The target was the YokE-like PH domain-containing protein from Eubacteriales.

Target sequence: MEEFINFLDSNLYLNGFKMIKLSSNKILIFKSFSKYSKCIYIDIIDDIIQVKIDKIFDVYGFYNGIERLMLPKNSFNDMKSSLNYIQKNCR

Starting minibinder sequence: GIVDINPVDDDSEVYFKYYDGDLLVIYDDNKKRYLFINAKDGKYVTLPEGAKLLSVKKIAKHRYLVQTKDGRSFLLIFDADKSIIELIELPN

Computed backbone of the complex, before any changes:
Amino acid sequence: MEEFINFLDSNLYLNGFKMIKLSSNKILIFKSFSKYSKCIYIDIIDDIIQVKIDKIFDVYGFYNGIERLMLPKNSFNDMKSSLNYIQKNCR
Amino acid sequence: GIVDINPVDDDSEVYFKYYDGDLLVIYDDNKKRYLFINAKDGKYVTLPEGAKLLSVKKIAKHRYLVQTKDGRSFLLIFDADKSIIELIELPN
């Protein structure tokens, strides 16, 4: 995990997204847009980098992940492939 | 930069629930708790164990009304720049 965090710190253009370490193997990258919040959730299990992209729409100005658009997890065996996917989703 | 806060365990399932500026709200499905996190410094507060979040509504600068499905209400006092995050249960 520390190697991956250092890799992201050195190579990822956040483009206004914020990056938070939630545990020794969990990273959340997120940004609010006008109609939804987008988050990139990274979970490293047994050296497999799992990346999940969520869009959460706040329809009424309250917490209401009323609609959670869950994309299928993408799994990566190497940091560079995961970076390419993460980077294209930081927009 | 990364904000290093480590509020969940490595085996937790984590769900993103709400974001407003520097206020982040997540759910930890292993510990069954909601965390309200200052994304700038990693300080956080939690709802009581077992509480289910119904809504978060900004009611004023640095003030949010937080309501739970069992009918409890909380005042969230949040000022990211002053490192203030407090959750106060409101009387019924």

All interfaces described here were computer-generated, and the effects on binding were predicted from them rather than measured.

## Step 1: Pro7Asp

Pro7Asp yielded a binder predicted to grip the target about as firmly as the starting design, which remained the parent sequence, the best design so far and the basis for the next change. In the binder's N-terminal loop, Pro7 had rested against target Leu22. Asp7 made a backbone hydrogen bond to that residue instead, and the backbone bond of binder Asn6 moved from target Lys21 to Leu22.

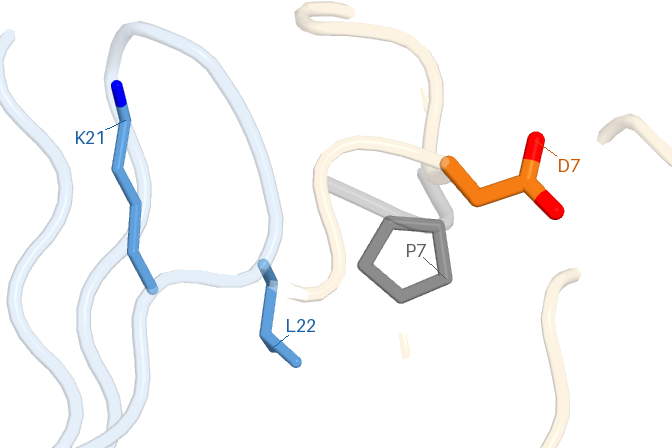
Pro7Asp beside target Lys21 and Leu22, with the old side chain in gray, the new one in orange and target residues in blue. These views use one predicted model apiece and draw its polar contacts as dashes; the text follows the consensus of the predictions, so the two can differ.

## Step 2: Asn6Asp and Val56Thr

For the Asn6Asp and Val56Thr variant, predicted binding strength persisted, and the parent sequence was kept. Binder Asp6 added a salt bridge to target Lys21, while position 56 only grazed the target with either side chain. Surface salt bridges compete with water, which may explain the lack of benefit.

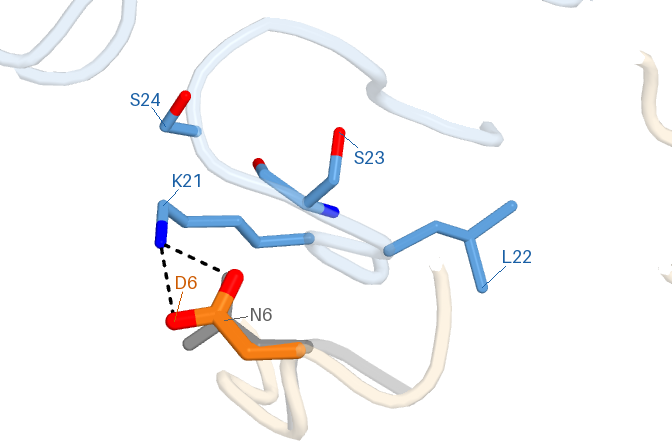
Asn6Asp alongside target Lys21, Leu22, Ser23 and Ser24.

## Step 3: Tyr19Ser

The predicted effect of Tyr19Ser on binding was strongly positive, and the variant became the parent sequence. On the binder's first strand, Tyr19 had lain against target Phe30, Lys31 and Ser32 and hydrogen-bonded to Lys18. Ser19 kept the Phe30 contact and a backbone bond to Ser32, while its hydroxyl bonded to target Ser32 and Ser37.

Nearby, binder Phe16 gained contacts with target Phe30 and Lys38, and the backbone of binder Asp20 bonded to target Ser32. The smaller side chain probably let the strand settle closer to the target, with a hydroxyl suitably placed for its serines.

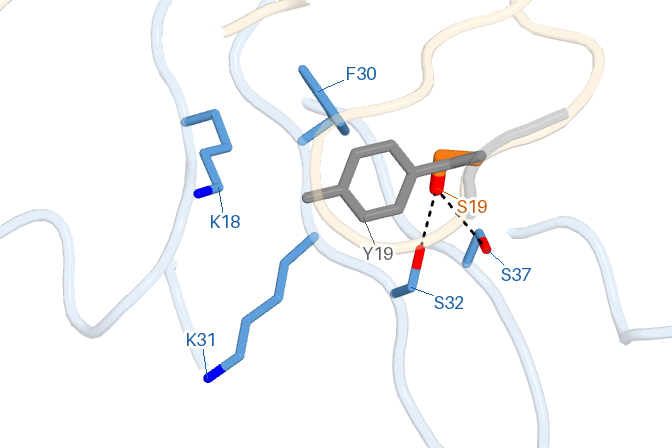
Tyr19Ser among target Lys18, Phe30, Lys31, Ser32 and Ser37.

## Step 4: Phe16Ile

When Phe16Ile was introduced, predicted affinity fell, and the change was discarded. Binder Phe16, also on the first strand, had contacted target Phe30, Ser37, Lys38, Cys39 and Ile56, with a backbone bond to Arg68. Isoleucine retained only Cys39 and Ile56 and added Leu28. Although it is hydrophobic, its branch next to the backbone may have fitted this patch poorly.

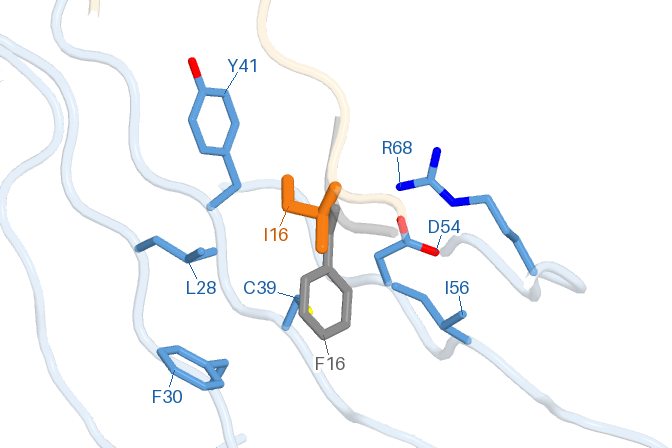
Phe16Ile with target Leu28, Phe30, Cys39, Ile56 and Arg68.

## Step 5: Tyr18Phe

Tyr18Phe was predicted to render the binder far less potent at binding than the parent sequence, and was rejected. The variant could not be placed reliably on the target. Binder Tyr18, on the first strand, had only brushed target Asp58, so its contacts did not explain the cost of removing the hydroxyl.

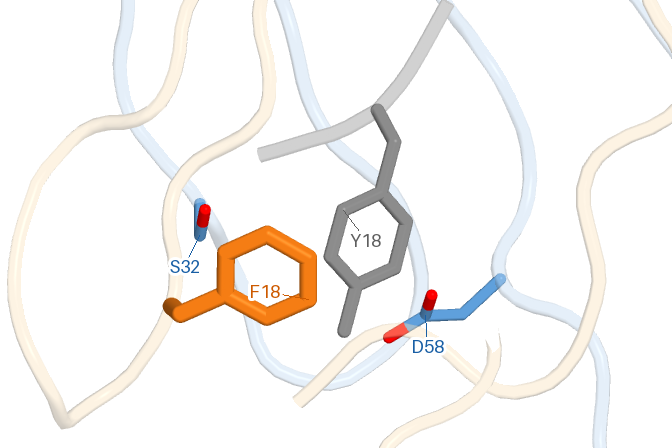
Tyr18Phe laid onto the earlier design's pose, near target Ser32 and Asp58.

## Step 6: Leu53Glu and Gln67Arg

Under Leu53Glu and Gln67Arg, the modelled interface became neither stronger nor weaker, and neither change was kept. Both binder positions had lacked a consistent target partner. Arg67, on the sixth strand, now lay against target Phe62 and made a backbone bond to Tyr63, which binder Glu53 skimmed from its loop. These additions brought no evident advantage.

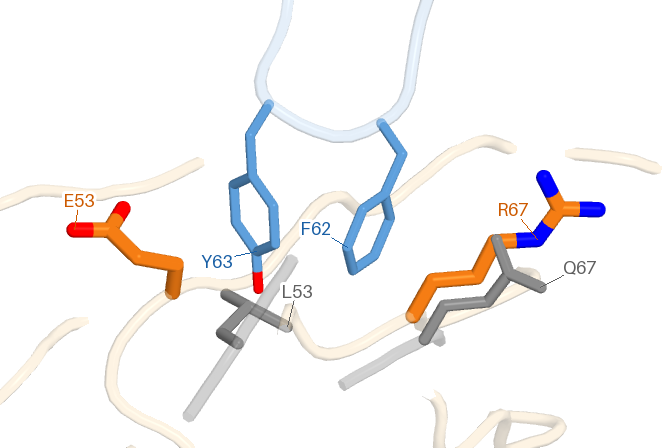
Gln67Arg and Leu53Glu near target Phe62 and Tyr63.

## Step 7: Asp10Gln and Phe16Glu

Asp10Gln with Phe16Glu yielded a binder expected to grip far less firmly, and the pair was dropped. Binder Asp10 had tied its loop to target Ser23, Ser24, Asn25 and Lys26 through hydrogen bonds. The variant bound in a different modelled arrangement, in which neither new residue stayed in contact. Disrupting that network, bringing charge to the largely hydrophobic site of Phe16, or both could have been responsible.

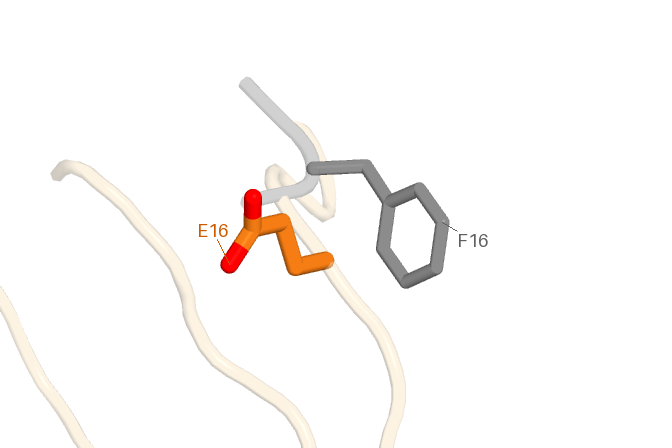
Phe16Glu, with the old binder laid onto the new pose and no target residue near enough to draw.

## Step 8: Asp4Pro and Tyr18Asp

For the Asp4Pro and Tyr18Asp variant, computed binding strength shrank sharply, and the parent sequence stood. No dependable model of the complex emerged. Proline could not form the salt bridge that binder Asp4 had made with target Lys21, and position 18 had already proved sensitive, but the two effects could not be separated.

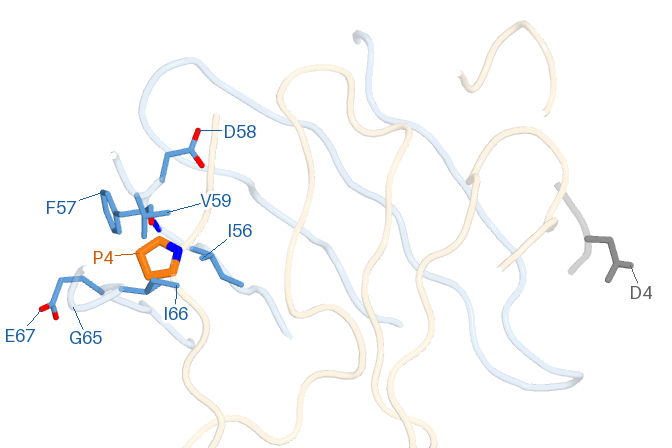
Asp4Pro laid onto the earlier design's pose, with target Ile56 to Val59 and Gly65 to Glu67.

## Step 9: Ile2Met and Val3Met

The predicted effect of Ile2Met and Val3Met was neutral, and they were not carried forward. Like the isoleucine before it, binder Met2 nestled against target Ile5, Met19, Ile20, Lys21 and Ile27. Binder Met3 gained contact with target Ile20 and kept its backbone bond to Lys21, but lost the one to Met19. This end of the loop appeared to tolerate other hydrophobic shapes.

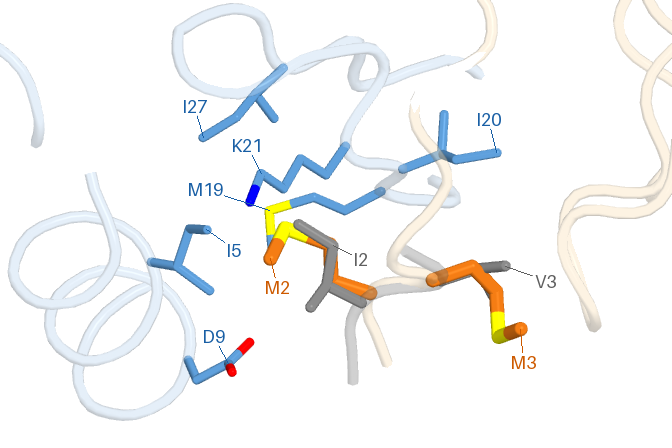
Ile2Met and Val3Met with target Ile5, Met19, Ile20, Lys21 and Ile27.

## Step 10: Leu54Ile

When Leu54Ile was placed in the binder's fifth strand, predicted affinity held, leaving the parent sequence unchanged. A glancing contact with target Tyr63 gave way to a backbone hydrogen bond with target Asn64, an exchange that seemed to matter little.

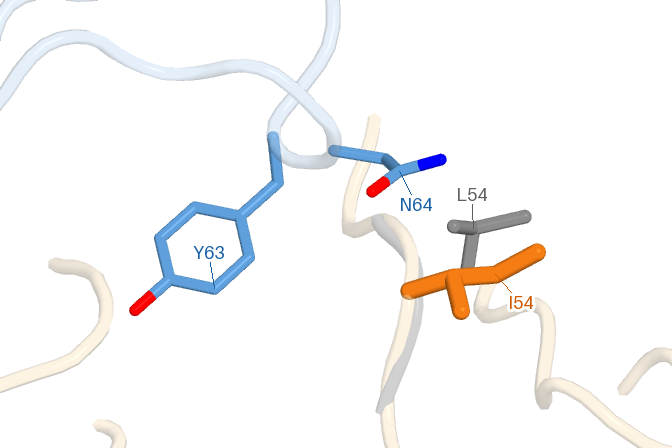
Leu54Ile next to target Tyr63 and Asn64.

## Step 11: Lys57Val and Gln67Trp

Lys57Val and Gln67Trp were predicted to leave the binder about equally potent at binding, and were set aside. Binder position 57 lost its contact with target Gly61, while Trp67 leaned on target Phe62. As in step 6, reaching this aromatic residue came with no net gain.

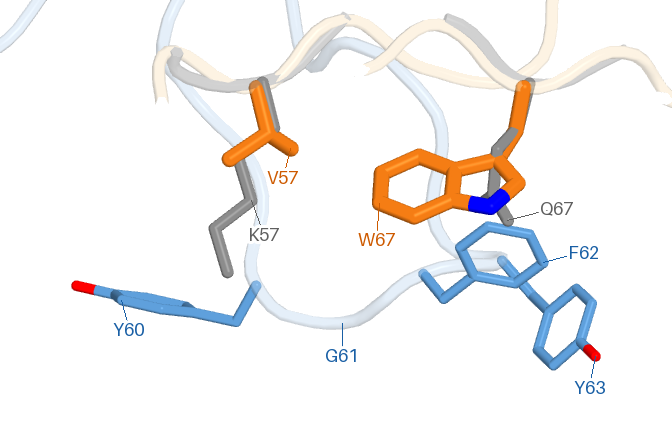
Lys57Val and Gln67Trp near target Tyr60, Gly61, Phe62 and Tyr63.

## Step 12: Asn6Asp and Asp22Asn

Under Asn6Asp and Asp22Asn, the computed interface stayed about as strong, and the pair was not adopted. Binder Asp6 again formed a salt bridge with target Lys21, this time losing the backbone bond, while the neutral Asn22 gave up its loop's salt bridge to target Lys18. The effects may have cancelled, or each may have been small.

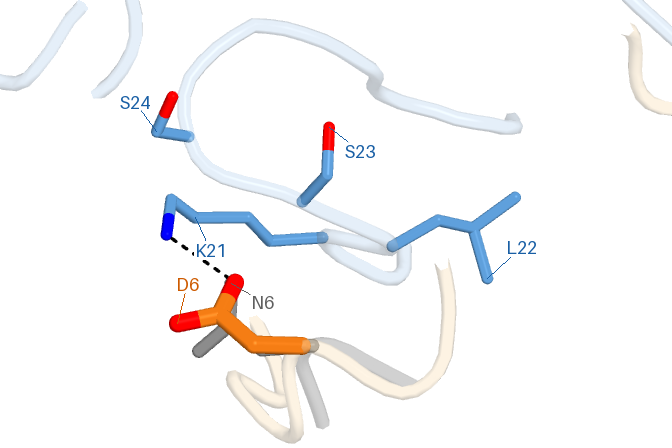
Asn6Asp beside the target stretch from Lys21 to Ser24.

## Step 13: Ile5Val and Phe16Leu

Ile5Val with Phe16Leu yielded a binder predicted to grip more firmly, and it became the parent sequence. Binder Val5 preserved the contact with target Ile20 and the backbone bond to Lys21. Leu16 lost target Phe30 and Lys38 but still met Ser37, Cys39 and Ile56, and its backbone bonded to Tyr41 as well as Arg68.

Elsewhere, binder Asp10 and Gly21 gained hydrogen bonds to target Asn25 and Ser32 respectively, although binder Asp4 lost its salt bridge. Leucine branches further from the backbone than isoleucine and may have fitted the site better, but neither change was tested alone.

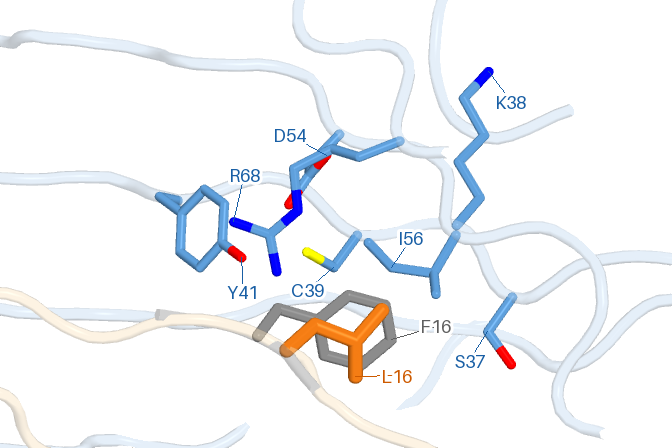
Phe16Leu among target Ser37, Lys38, Cys39, Tyr41, Ile56 and Arg68.

## Step 14: Pro7Trp

For the Pro7Trp variant, predicted binding strength shrank greatly, and proline was retained. Binder Trp7 lay against target Ile20 and made a backbone bond to Leu22, while binder Val3, Asn6 and Asp10 lost bonds to the backbone of target Met19, Lys21 and Asn25 respectively. Since aspartate had been tolerated here, the bulk of tryptophan was a likelier cause than the loss of proline.

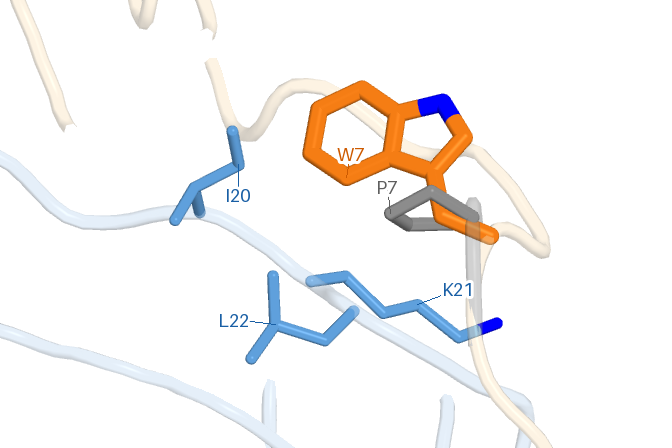
Pro7Trp with target Ile20, Lys21 and Leu22.

## Step 15: Ser12Gln and Leu16Thr

The computed effect of Ser12Gln and Leu16Thr on binding was strongly negative, and both were discarded. Binder Ser12 had made a backbone bond from its loop to target Lys26, but the variant's position was too uncertain to assign new contacts. Threonine, polar and branched like isoleucine, plausibly suited target Cys39 and Ile56 poorly, though Gln12 may have contributed.

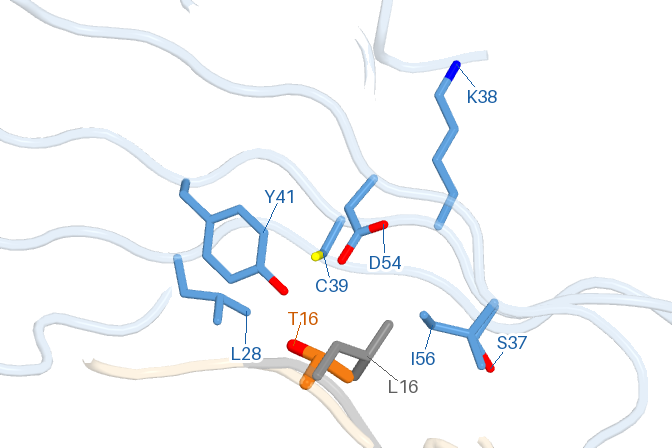
Leu16Thr laid onto the earlier design's pose, with target Leu28, Ser37, Cys39, Tyr41 and Ile56.

## Step 16: Tyr18Phe

When Tyr18Phe was put into the newer parent sequence, predicted affinity again fell steeply, and tyrosine was kept. The binder shifted to another arrangement, with no lasting target contact at Phe18. Tyr18 had made only marginal contact with target Ser37, so the interface again offered no explanation.

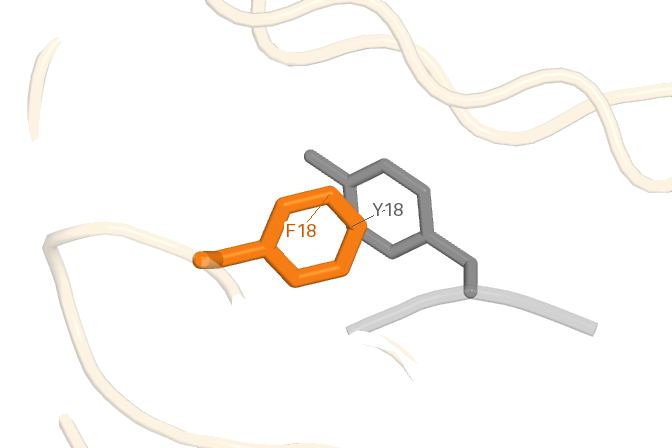
Tyr18Phe, with the old binder laid onto the new pose and no target residue within drawing distance.

## Step 17: Leu16Glu

Leu16Glu was predicted to render the binder far less potent at binding, and was rejected. No credible bound arrangement was obtained. Binder Leu16 had covered target Ser37, Cys39 and Ile56, and burying a carboxylate against this largely nonpolar surface was probably costly.

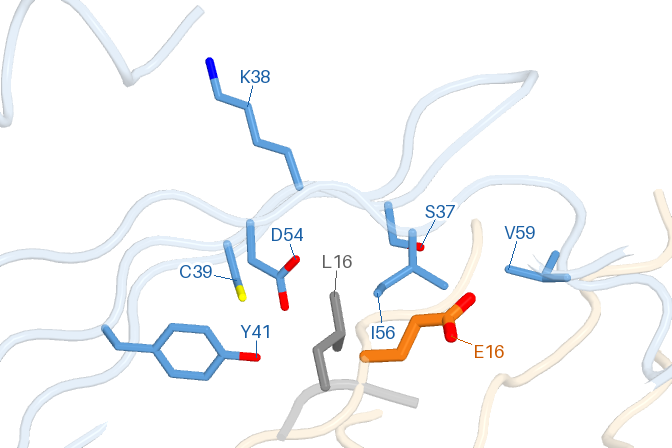
Leu16Glu laid onto the earlier design's pose, with target Ser37, Cys39, Tyr41, Asp54 and Ile56.

## The resulting design and the target's preferences

The best design overall came from step 13. It carried Ile5Val, Phe16Leu and Tyr19Ser, had a confidently modelled interface and was predicted to bind far better than the starting design.

Final sequence: GIVDVNPVDDDSEVYLKYSDGDLLVIYDDNKKRYLFINAKDGKYVTLPEGAKLLSVKKIAKHRYLVQTKDGRSFLLIFDADKSIIELIELPN

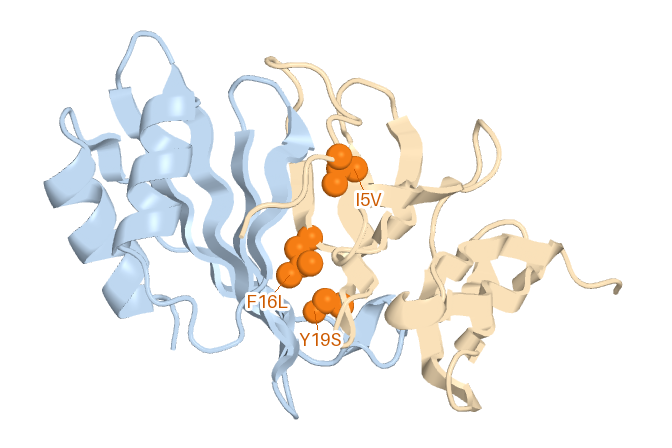
The final complex, with the target in pale blue, the binder in pale orange and side chains that differ from the start as orange spheres.

In the models, the binder's N-terminal loop and first strand carried most of the interface. The predictions favored a loop that followed target Met19 to Leu22 through backbone hydrogen bonds, with hydrophobic side chains at binder positions 2, 3, 5 and 8 and with Asp10 bonding to target Ser23 through Lys26. On the strand, they favored a small hydrogen-bonding serine at position 19, facing target Ser32 and Ser37. At position 16, against target Cys39 and Ile56, they favored a hydrophobic residue unbranched at the β-carbon: phenylalanine, or leucine as in the best design. They also favored keeping Tyr18, for reasons its contacts did not reveal.

The predictions argued against charge or β-branching at binder position 16, tryptophan at 7 and a bulky tyrosine at 19. Variants that added a salt bridge to target Lys21, or contacts around target Phe62 to Asn64, offered no predicted gain.